# Editing a nanobody against a Chitinophaga peroxiredoxin

The target was a peroxiredoxin family protein from Chitinophaga.

Target sequence: MVVIVFSVDCDHCKHLTTDIIKNIDKFKNKQVLMITPFGPQPMAQYYSDFKIANYPTITMASEPTRQIMYFYNLKEFPGVYFYDKKGNLIEKHFEGGVTAADLLK

Starting nanobody (VHH), numbered sequentially along the chain: QVQLQESGGGLVQPGGSLRLSCAASGSSISNTPMGWYRQAPGKQREQVATIMSNGRTDYADSVKGRFTISRDNAKNTVYLQMNSLKPEDTAVYYCNALRIDPGGRIDDSWGQGTQVTVSS

Predicted structure:
């Protein structure tokens, strides 16, 4: 599982989302959870703009209390976190310009 | 870095109104997502209202139709108009600015808070 903490107003996040969608066939065996620290309305607009409903391997959720940002001590959007089948955090990436290829390694 | 100062809190009877102000300094808020959050004693801080850089707003279900967030970019100020106040609205209200630079770096700024008390 890959967890992506993102902002609806972040260009790097929009580019990563587009790149994942462009490469969606490569994500057949990798669940992507996208979490935004904004409320349901800004998230719903982003979900609609990128047509996320067409991509069942992508789940999107809103966490407007900002606790997700503080839990990861996030300094940049997007934040990317890899989890194993047991739910353990394996690897942590904080990069502007993160690509779909980075998620598939 | 942006500094935020809330004002306009106080004691009000149920059904009353208050207008909170959040004056920002140090940077313009015109392109910055802004929000109002609240925390009652013994509870987690919760979102009340958010206004995005493009003017899109979002509200907690508990305040929809009663509260309105607005922005005055010329005054570098965000407002929360609170109508039909209820005792459950009693909390410290915080202003937030979530700045994101072109590189994706986060500048998450919070004000000191202003107390709102709704009691008969």
């Amino acid at each position: 599982m890959v967890v992506i903490v993102f902002s609806v107003d972040c260009d790097h996040c929009k580019h990563l989302t587009t790149d994942i969608i462009k490469n969606i066939d490569k994500f057949k065996n990798k669940q992507v959870l996208m979490i935004t620290p904004f409320g349901p309305q800004p998230m719903a607009q982003y979900y609609s703009d990128f047509k996320i409903a067409n991509y069942p391997t992508i789940t999107m959720a809103s966490e407007p209390t900002r606790q997700i940002m503080y839990f990861y001590n996030l300094k940049e959007f997007p934040g990317v976190y890899f989890y194993d089948k047991k739910g353990n955090l394996i690897e942590k990436h904080f990069e502007g310009g993160v690509t779909a290829a980075d998620l598939l390694k | 870095q942006v500094q935020l100062q809330e004002s306009g809190g106080g004691l009000v009877q149920p059904g009353g109104s208050l207008r909170l102000s959040c004056a920002a300094s140090g940077s313009s808020i015109s392109n910055t997502p802004m929000g109002w959050y609240r925390q009652a004693p013994g509870k987690q801080r919760e979102q009340v209202a958010t206004i995005m850089s493009n003017g899109r707003t979002d509200y907690a279900d508990s305040v929809k139709g009663r509260f309105t967030i607005s922005r005055d970019n010329a005054k570098n100020t965000v407002y929360l108009q609170m109508n039909s106040l209820k005792p459950e609205d009693t909390a410290v209200y915080y202003c937030n600015a979530l700045r994101i630079d072109p590189g994706g770096r986060i500048d998450d700024s919070w004000g000191q808070g202003t107390q709102v008390t709704v009691s008969s």

All structures and outcomes here were computed rather than measured, and real binding may differ.

## 1. Position 108

The first mutant had methionine in place of Asp108 in the binder's CDR3, and it underperformed badly in silico. Aspartate had formed a salt bridge with the target's Arg66 and a hydrogen bond with its Tyr70. The mutant could not be placed reliably on the target, probably because uncharged methionine could replace neither bond. The starting sequence remained the working design.

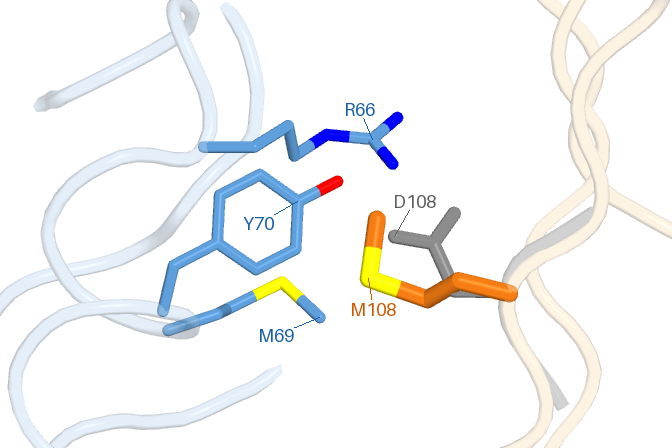
Methionine (orange) in place of Asp108 (gray), laid onto the earlier design's pose beside target Arg66, Met69 and Tyr70 (blue). In every panel, a dashed line is a polar contact in that particular model; the text follows the consensus of the predictions, so the two can differ.

## 2. Positions 52, 53, 56 and 102

This mutant had leucine in place of Met52, phenylalanine in place of Ser53 and lysine in place of Arg56 in CDR2, plus asparagine in place of Pro102 in CDR3. The set was predicted to be damaging and was dropped.

Leu52 still lay against target Phe38 and Pro42, and Lys56 kept a hydrogen bond to target Gln45 with less packing. Asn102 lost proline's faint contact with target His12. Phe53 rested on target Asp9 without serine's hydrogen bond, plausibly a poor exchange beside a carboxylate.

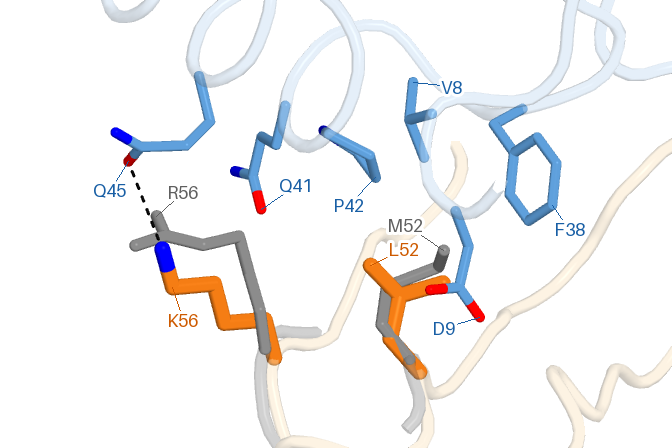
Leucine in place of Met52 and lysine in place of Arg56, with target Phe38, Pro42 and Gln45.

## 3. Positions 52, 53 and 98

With leucine in place of Met52, threonine in place of Ser53 and valine in place of Leu98, the binder fell far below the working design in silico. No dependable pose emerged. Leu98 in CDR3 had leaned on target Phe38 and Arg66, which the shorter valine may not have reached, though the CDR2 edits could also have contributed.

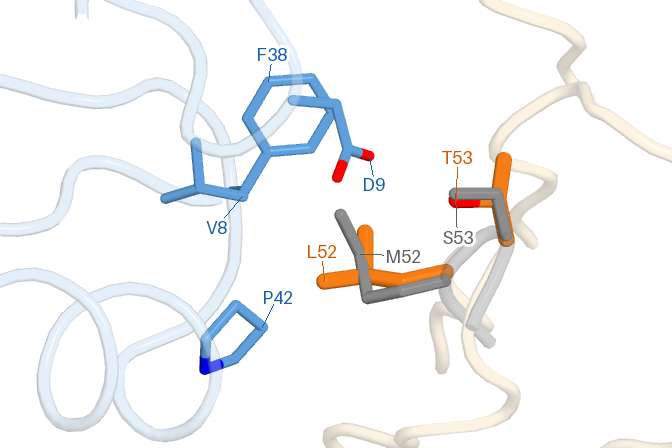
Leucine in place of Met52 and threonine in place of Ser53, with target Asp9, Phe38 and Pro42.

## 4. Positions 33, 100 and 108

Glutamine in place of Pro33 in CDR1 came with valine in place of Ile100 and asparagine in place of Asp108. This mutant underperformed in silico and was set aside.

Gln33 and Val100 preserved the contacts with target Phe38 and Phe77, respectively. Asn108 hydrogen-bonded to target Arg66 and Tyr70 and touched Met69, but a neutral amide could not form the salt bridge. That may have been the cost, along with the lost bond between binder Ser53 and target Asp9.

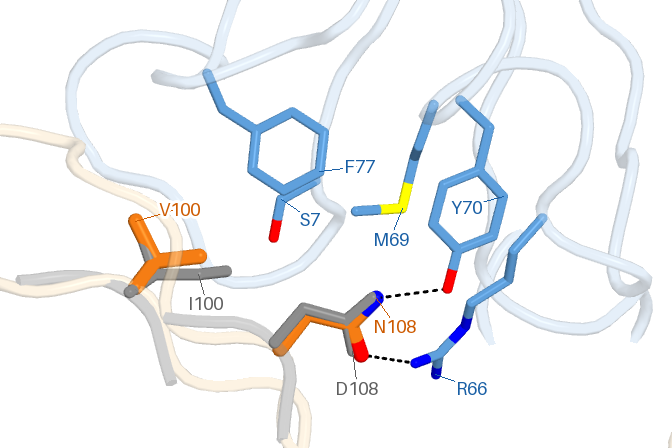
Asparagine in place of Asp108 and valine in place of Ile100, with target Arg66, Tyr70 and Phe77.

## 5. Positions 53, 100 and 102

This mutant had lysine in place of Ser53, threonine in place of Ile100 and arginine in place of Pro102. It outperformed the starting sequence in silico and became the working design.

Lys53 turned serine's hydrogen bond with target Asp9 into a salt bridge with packing. Thr100 lay against target Cys10, whereas isoleucine had met Phe77. The backbone of Arg102 hydrogen-bonded to target His12, which proline had only grazed. Positive charge probably suited this aspartate-bearing edge of the target, but no edit was tested alone.

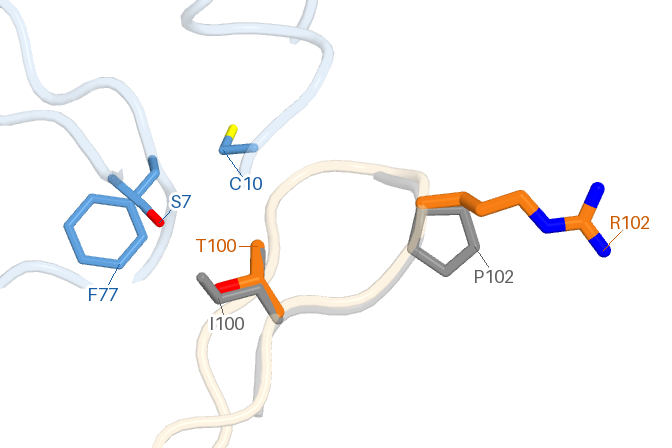
Threonine in place of Ile100 and arginine in place of Pro102, with target Ser7, Cys10 and Phe77.

## 6. Positions 33, 57, 96 and 106

The edits were glutamine in place of Pro33, alanine in place of Thr57, histidine in place of Asn96 and valine in place of Ile106. They were predicted to be severely damaging, and none was kept.

Gln33 still met target Phe38, and position 57 stayed marginal. In CDR3, Val106 no longer reached target Met69. His96 kept the hydrogen bond to target Arg66 and added packing there, while binder Asp108 lost its salt bridge to that arginine. The larger ring may have disturbed the charge pair.

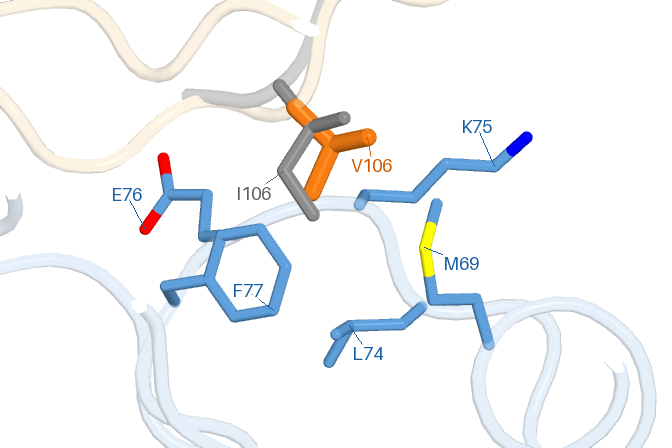
Valine in place of Ile106, with target Met69, Leu74, Lys75 and Phe77.

## 7. Positions 56, 104 and 106

A mutant with lysine in place of Arg56, glutamine in place of Gly104 and valine in place of Ile106 underperformed in silico and was discarded. Lys56 gained a hydrogen bond to target Gln45. Gln104 kept glycine's backbone pairing with target Phe77 and added hydrogen bonds to His12 and Glu76. These gains may have been outweighed by Val106 again missing target Met69, or by the loss of glycine's flexibility in CDR3.

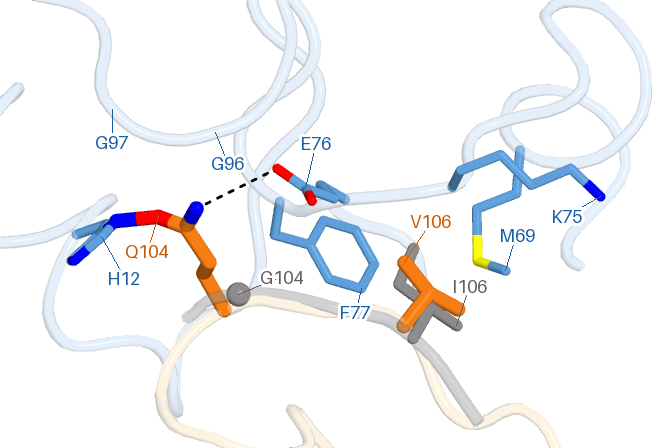
Valine in place of Ile106 and glutamine in place of Gly104, with target His12, Met69, Glu76 and Phe77.

## 8. Positions 98, 103 and 108

Tyrosine in place of Leu98, arginine in place of Gly103 and methionine in place of Asp108 were predicted to be highly damaging together, and were dropped. The mutant had no trustworthy pose from which to read contacts. Met108 had done the same alone, presumably by removing the charged partner of target Arg66, so little could be learned about the other edits.

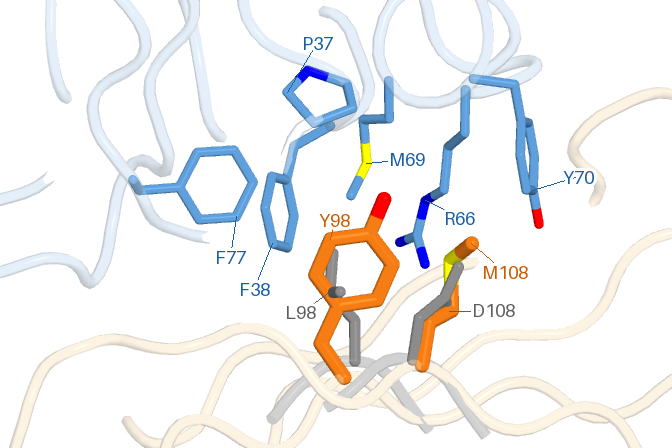
Tyrosine in place of Leu98 and methionine in place of Asp108, with target Phe38, Arg66 and Tyr70.

## 9. Position 98

Phenylalanine in place of Leu98, on its own, underperformed the working design by a wide margin in silico. The ring extended leucine's contacts with target Phe38 and Arg66 to Pro37, Met69 and Phe77, but the binder shifted. Although binder Arg102 gained a salt bridge to target Asp11, binder Pro33 and Met52 came away from target Phe38, and framework Gln47 left target Pro64. With these neighbors, the extra bulk seemed to unseat the rest of the interface.

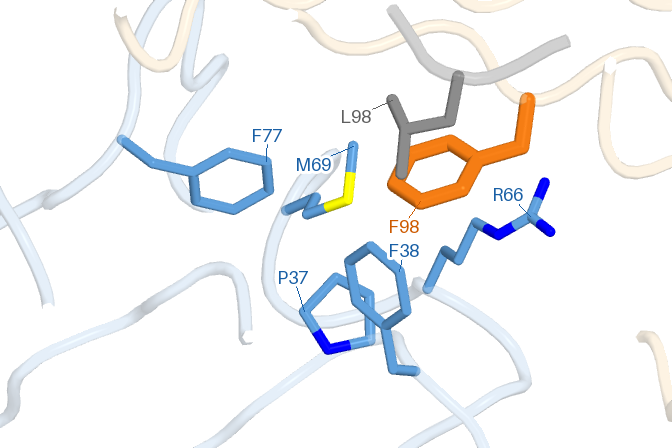
Phenylalanine in place of Leu98, with target Pro37, Phe38, Arg66, Met69 and Phe77.

## 10. Positions 57, 58 and 104

This mutant carried asparagine in place of Thr57, glutamate in place of Asp58 and aspartate in place of Gly104. It underperformed sharply in silico and was not kept.

The contacts did not explain why. Asn57 stayed peripheral, and Glu58 reproduced aspartate's packing on target Gly39, Gln41 and Pro42 and its bond to the Gln41 backbone. Asp104 even added hydrogen bonds to target His12.

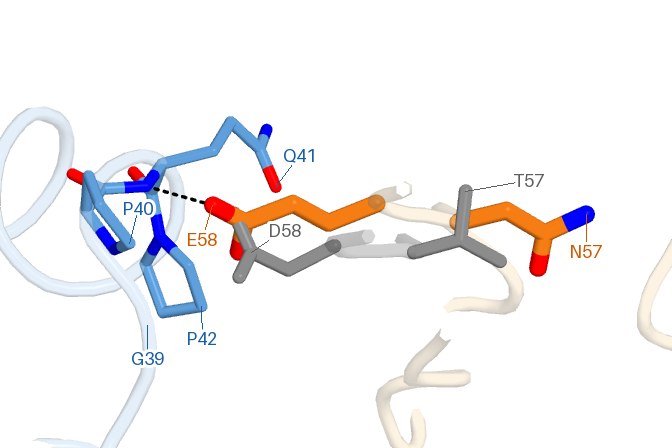
Glutamate in place of Asp58 and asparagine in place of Thr57, with target Gly39, Gln41 and Pro42.

## 11. Positions 96, 98 and 104

Methionine in place of Asn96, methionine in place of Leu98 and glutamate in place of Gly104 were predicted to be very damaging, so the working design stood. The binder's position became uncertain. Met96 could not be expected to replace asparagine's hydrogen bond to target Arg66, and Glu104 may have brought negative charge too near target Glu76. Neither possibility was isolated.

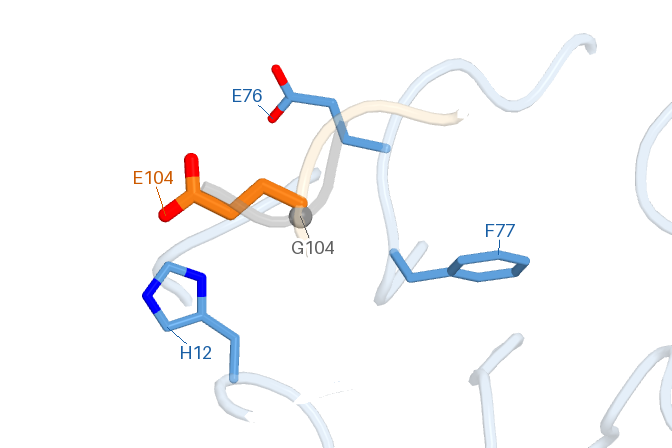
Glutamate in place of Gly104, with target His12, Glu76 and Phe77.

## 12. Position 108

Glutamate in place of Asp108 was predicted to be advantageous and entered the working design. It retained the salt bridge to target Arg66 and the hydrogen bond to Tyr70, and also lay against that tyrosine. The extra methylene probably added packing while preserving the charge that methionine and asparagine had lacked.

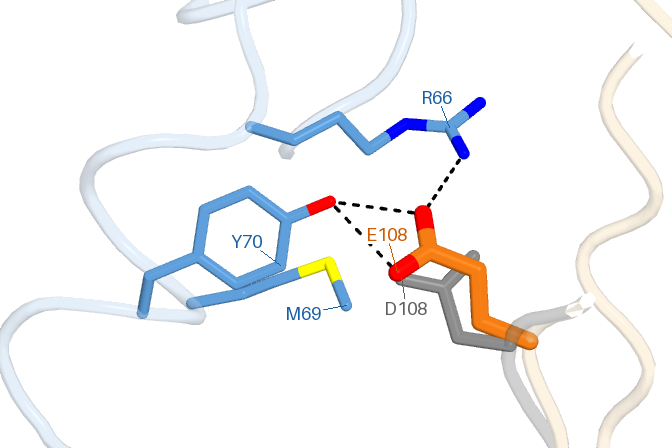
Glutamate in place of Asp108, with target Arg66, Met69 and Tyr70.

## 13. Positions 50, 58, 96 and 106

The edits were alanine in place of Thr50, alanine in place of Asp58, serine in place of Asn96 and threonine in place of Ile106. The mutant underperformed heavily in silico and was discarded.

Ala50 only brushed target Pro42, and Ser96 still bonded to target Arg66. Ala58 lost target Gly39 and the hydrogen bond to the Gln41 backbone. Thr106 added a bond to the target's Lys75 backbone but lost Leu74. Framework Tyr37 and Gln47 also let go of target Pro64. Shrinking several side chains may have loosened the whole interface.

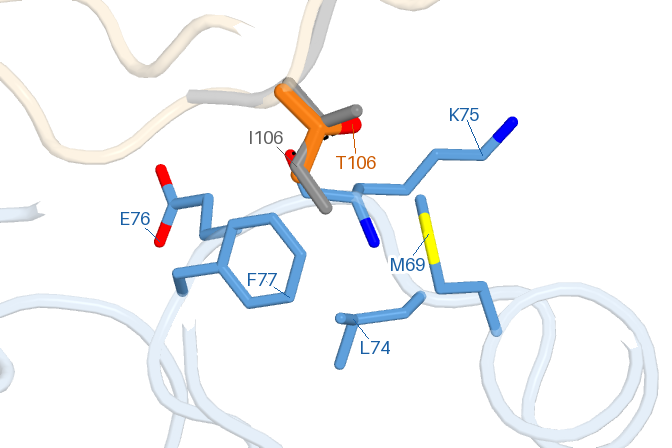
Threonine in place of Ile106, with target Met69, Leu74, Lys75 and Phe77.

## 14. Positions 96, 98, 104 and 106

This mutant had phenylalanine in place of both Asn96 and Leu98, aspartate in place of Gly104 and lysine in place of Ile106. The predicted damage was large, and the edits were dropped.

The binder moved on the target. Phe96 touched target Arg66 without a hydrogen bond, and Phe98 held only target Phe38. Asp104 lost the backbone pairing with target Phe77, while Lys106 made no lasting contact. A charge probably fitted poorly where isoleucine had covered target Met69, Leu74 and Phe77.

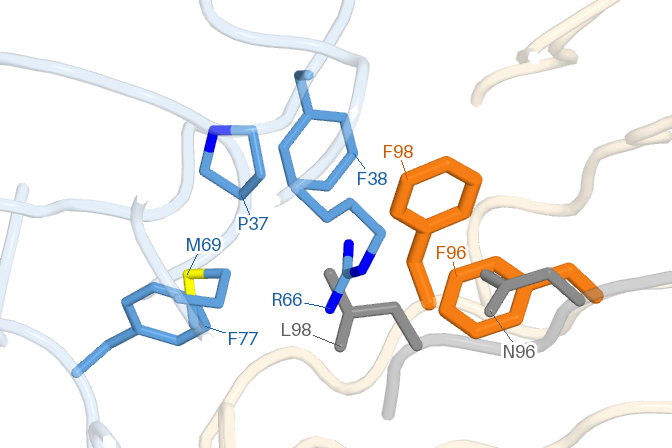
Phenylalanine in place of both Leu98 and Asn96, with target Phe38, Arg66, Met69 and Phe77.

## 15. Positions 33, 52, 98 and 106

Alanine in place of Pro33 came with tyrosine in place of Met52, phenylalanine in place of Leu98 and tyrosine in place of Ile106. This mutant outperformed the working design in silico and replaced it.

Ala33 and Tyr52 both gave up target Phe38, but Tyr52 kept Pro42 and hydrogen-bonded to the Gly39 backbone. Phe98 contacted target Pro37, Phe38, Arg66, Met69 and Phe77. Tyr106 covered target Met69, Lys75 and Phe77, trading the backbone pairing with Lys75 for a bond to the Leu74 backbone. Binder Thr100 gained a hydrogen bond to target Asp9. Because Phe98 had been damaging alone, the accompanying edits may have accommodated its ring.

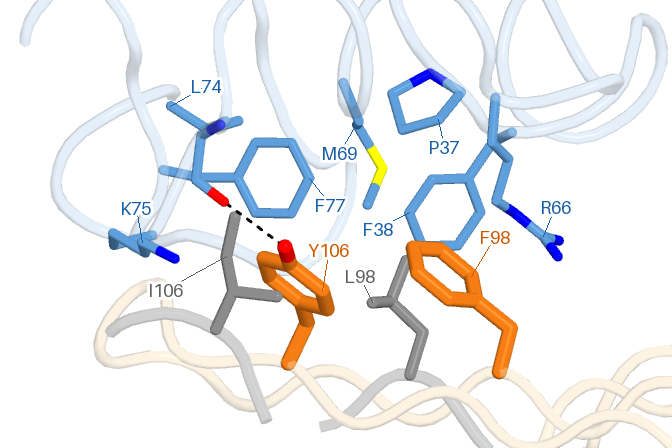
Tyrosine in place of Ile106 and phenylalanine in place of Leu98, with target Phe38, Met69, Leu74 and Phe77.

## 16. Positions 96, 101 and 105

With glutamine in place of Asn96 and tyrosine in place of both Asp101 and Arg105, the mutant underperformed in silico and was set aside. Gln96 kept the hydrogen bond to target Arg66. Tyr101, like aspartate, only skimmed target Asp9 and Cys10, and Tyr105 made fuller contact with target Glu76 than arginine had. These contacts offered no clear reason for the decline.

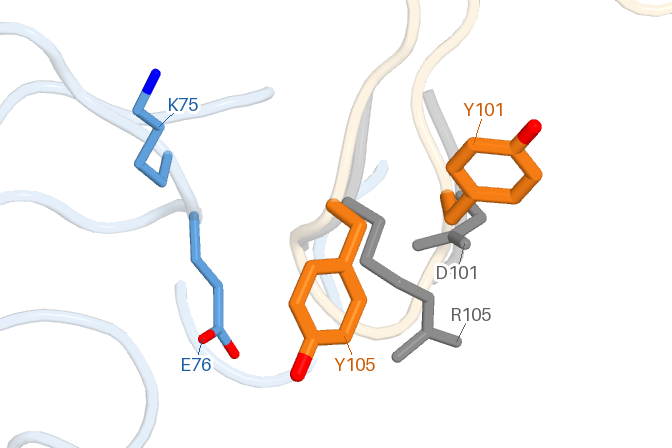
Tyrosine in place of both Asp101 and Arg105, with target Lys75 and Glu76.

## 17. Position 52

Valine in place of Tyr52 was predicted to be damaging, and tyrosine stayed. Valine still touched target Pro42 but lost the hydrogen bond to the Gly39 backbone. This single edit suggested that tyrosine's reach and hydroxyl offered more than a small nonpolar contact could.

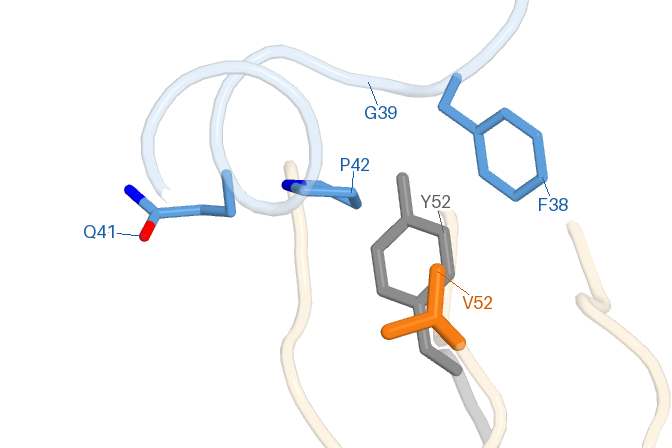
Valine in place of Tyr52, with target Phe38, Gly39 and Pro42.

## 18. Positions 52, 106 and 108

Leucine in place of Tyr52, isoleucine in place of Tyr106 and aspartate in place of Glu108 left this mutant far behind the working design in silico.

Leu52 met target Phe38 and Pro42 but lacked the Gly39 bond. Ile106 recovered its earlier contacts, Asp108 kept target Arg66 and Tyr70, and binder Thr100 lost target Asp9 and Phe38. The neighbors of Phe98 now resembled those in mutant 9, supporting the inference that it depended on one or more of the replaced residues.

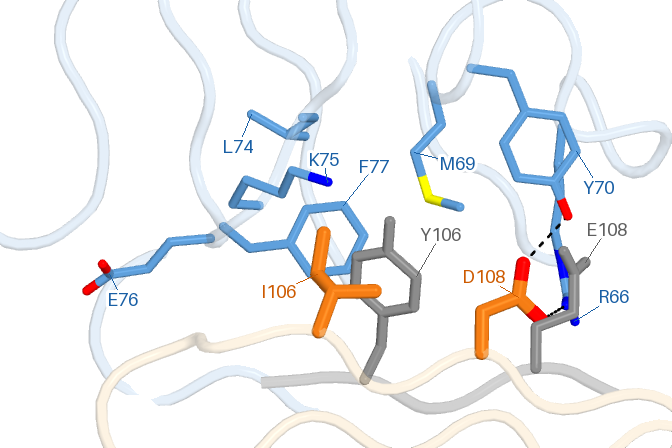
Isoleucine in place of Tyr106 and aspartate in place of Glu108, with target Arg66, Met69, Tyr70 and Phe77.

## The final design

Mutant 15 was the best overall, far outperforming the start in silico with a confidently predicted interface. It carried Ala33, Tyr52, Lys53, Phe98, Thr100, Arg102, Tyr106 and Glu108.

Final sequence: QVQLQESGGGLVQPGGSLRLSCAASGSSISNTAMGWYRQAPGKQREQVATIYKNGRTDYADSVKGRFTISRDNAKNTVYLQMNSLKPEDTAVYYCNAFRTDRGGRYDESWGQGTQVTVSS

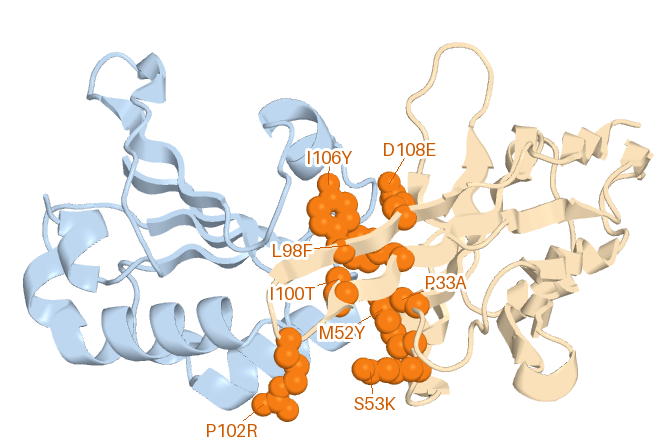
The final complex, with the target pale blue, the binder pale orange and side chains that differ from the start as orange spheres.

## What the predictions favored

Target Arg66 and Tyr70 favored a carboxylate at binder position 108, preferably glutamate, with Asn96 and framework Tyr37 also bonding to the arginine. The nonpolar surface formed by target Pro37, Phe38, Met69 and Phe77 favored Phe98 and Tyr106, introduced together with Ala33 and Tyr52.

Along the target's Gly39 to Pro42 stretch, the predictions favored side chains that both packed and bonded to the backbone, namely Tyr52 and Asp58. Target Asp9 and Asp11 suited polar or positive partners: in the final model Thr100 bonded to the former and Arg102 formed a salt bridge with the latter. Gly104 paired with the target's Phe77 backbone.

The clearest things to avoid were methionine at 108, valine at 52 and phenylalanine at 98 without its supporting edits. Replacing Asn96 or Gly104, or putting valine, threonine or lysine at 106, also accompanied poorer predictions, though only alongside other edits.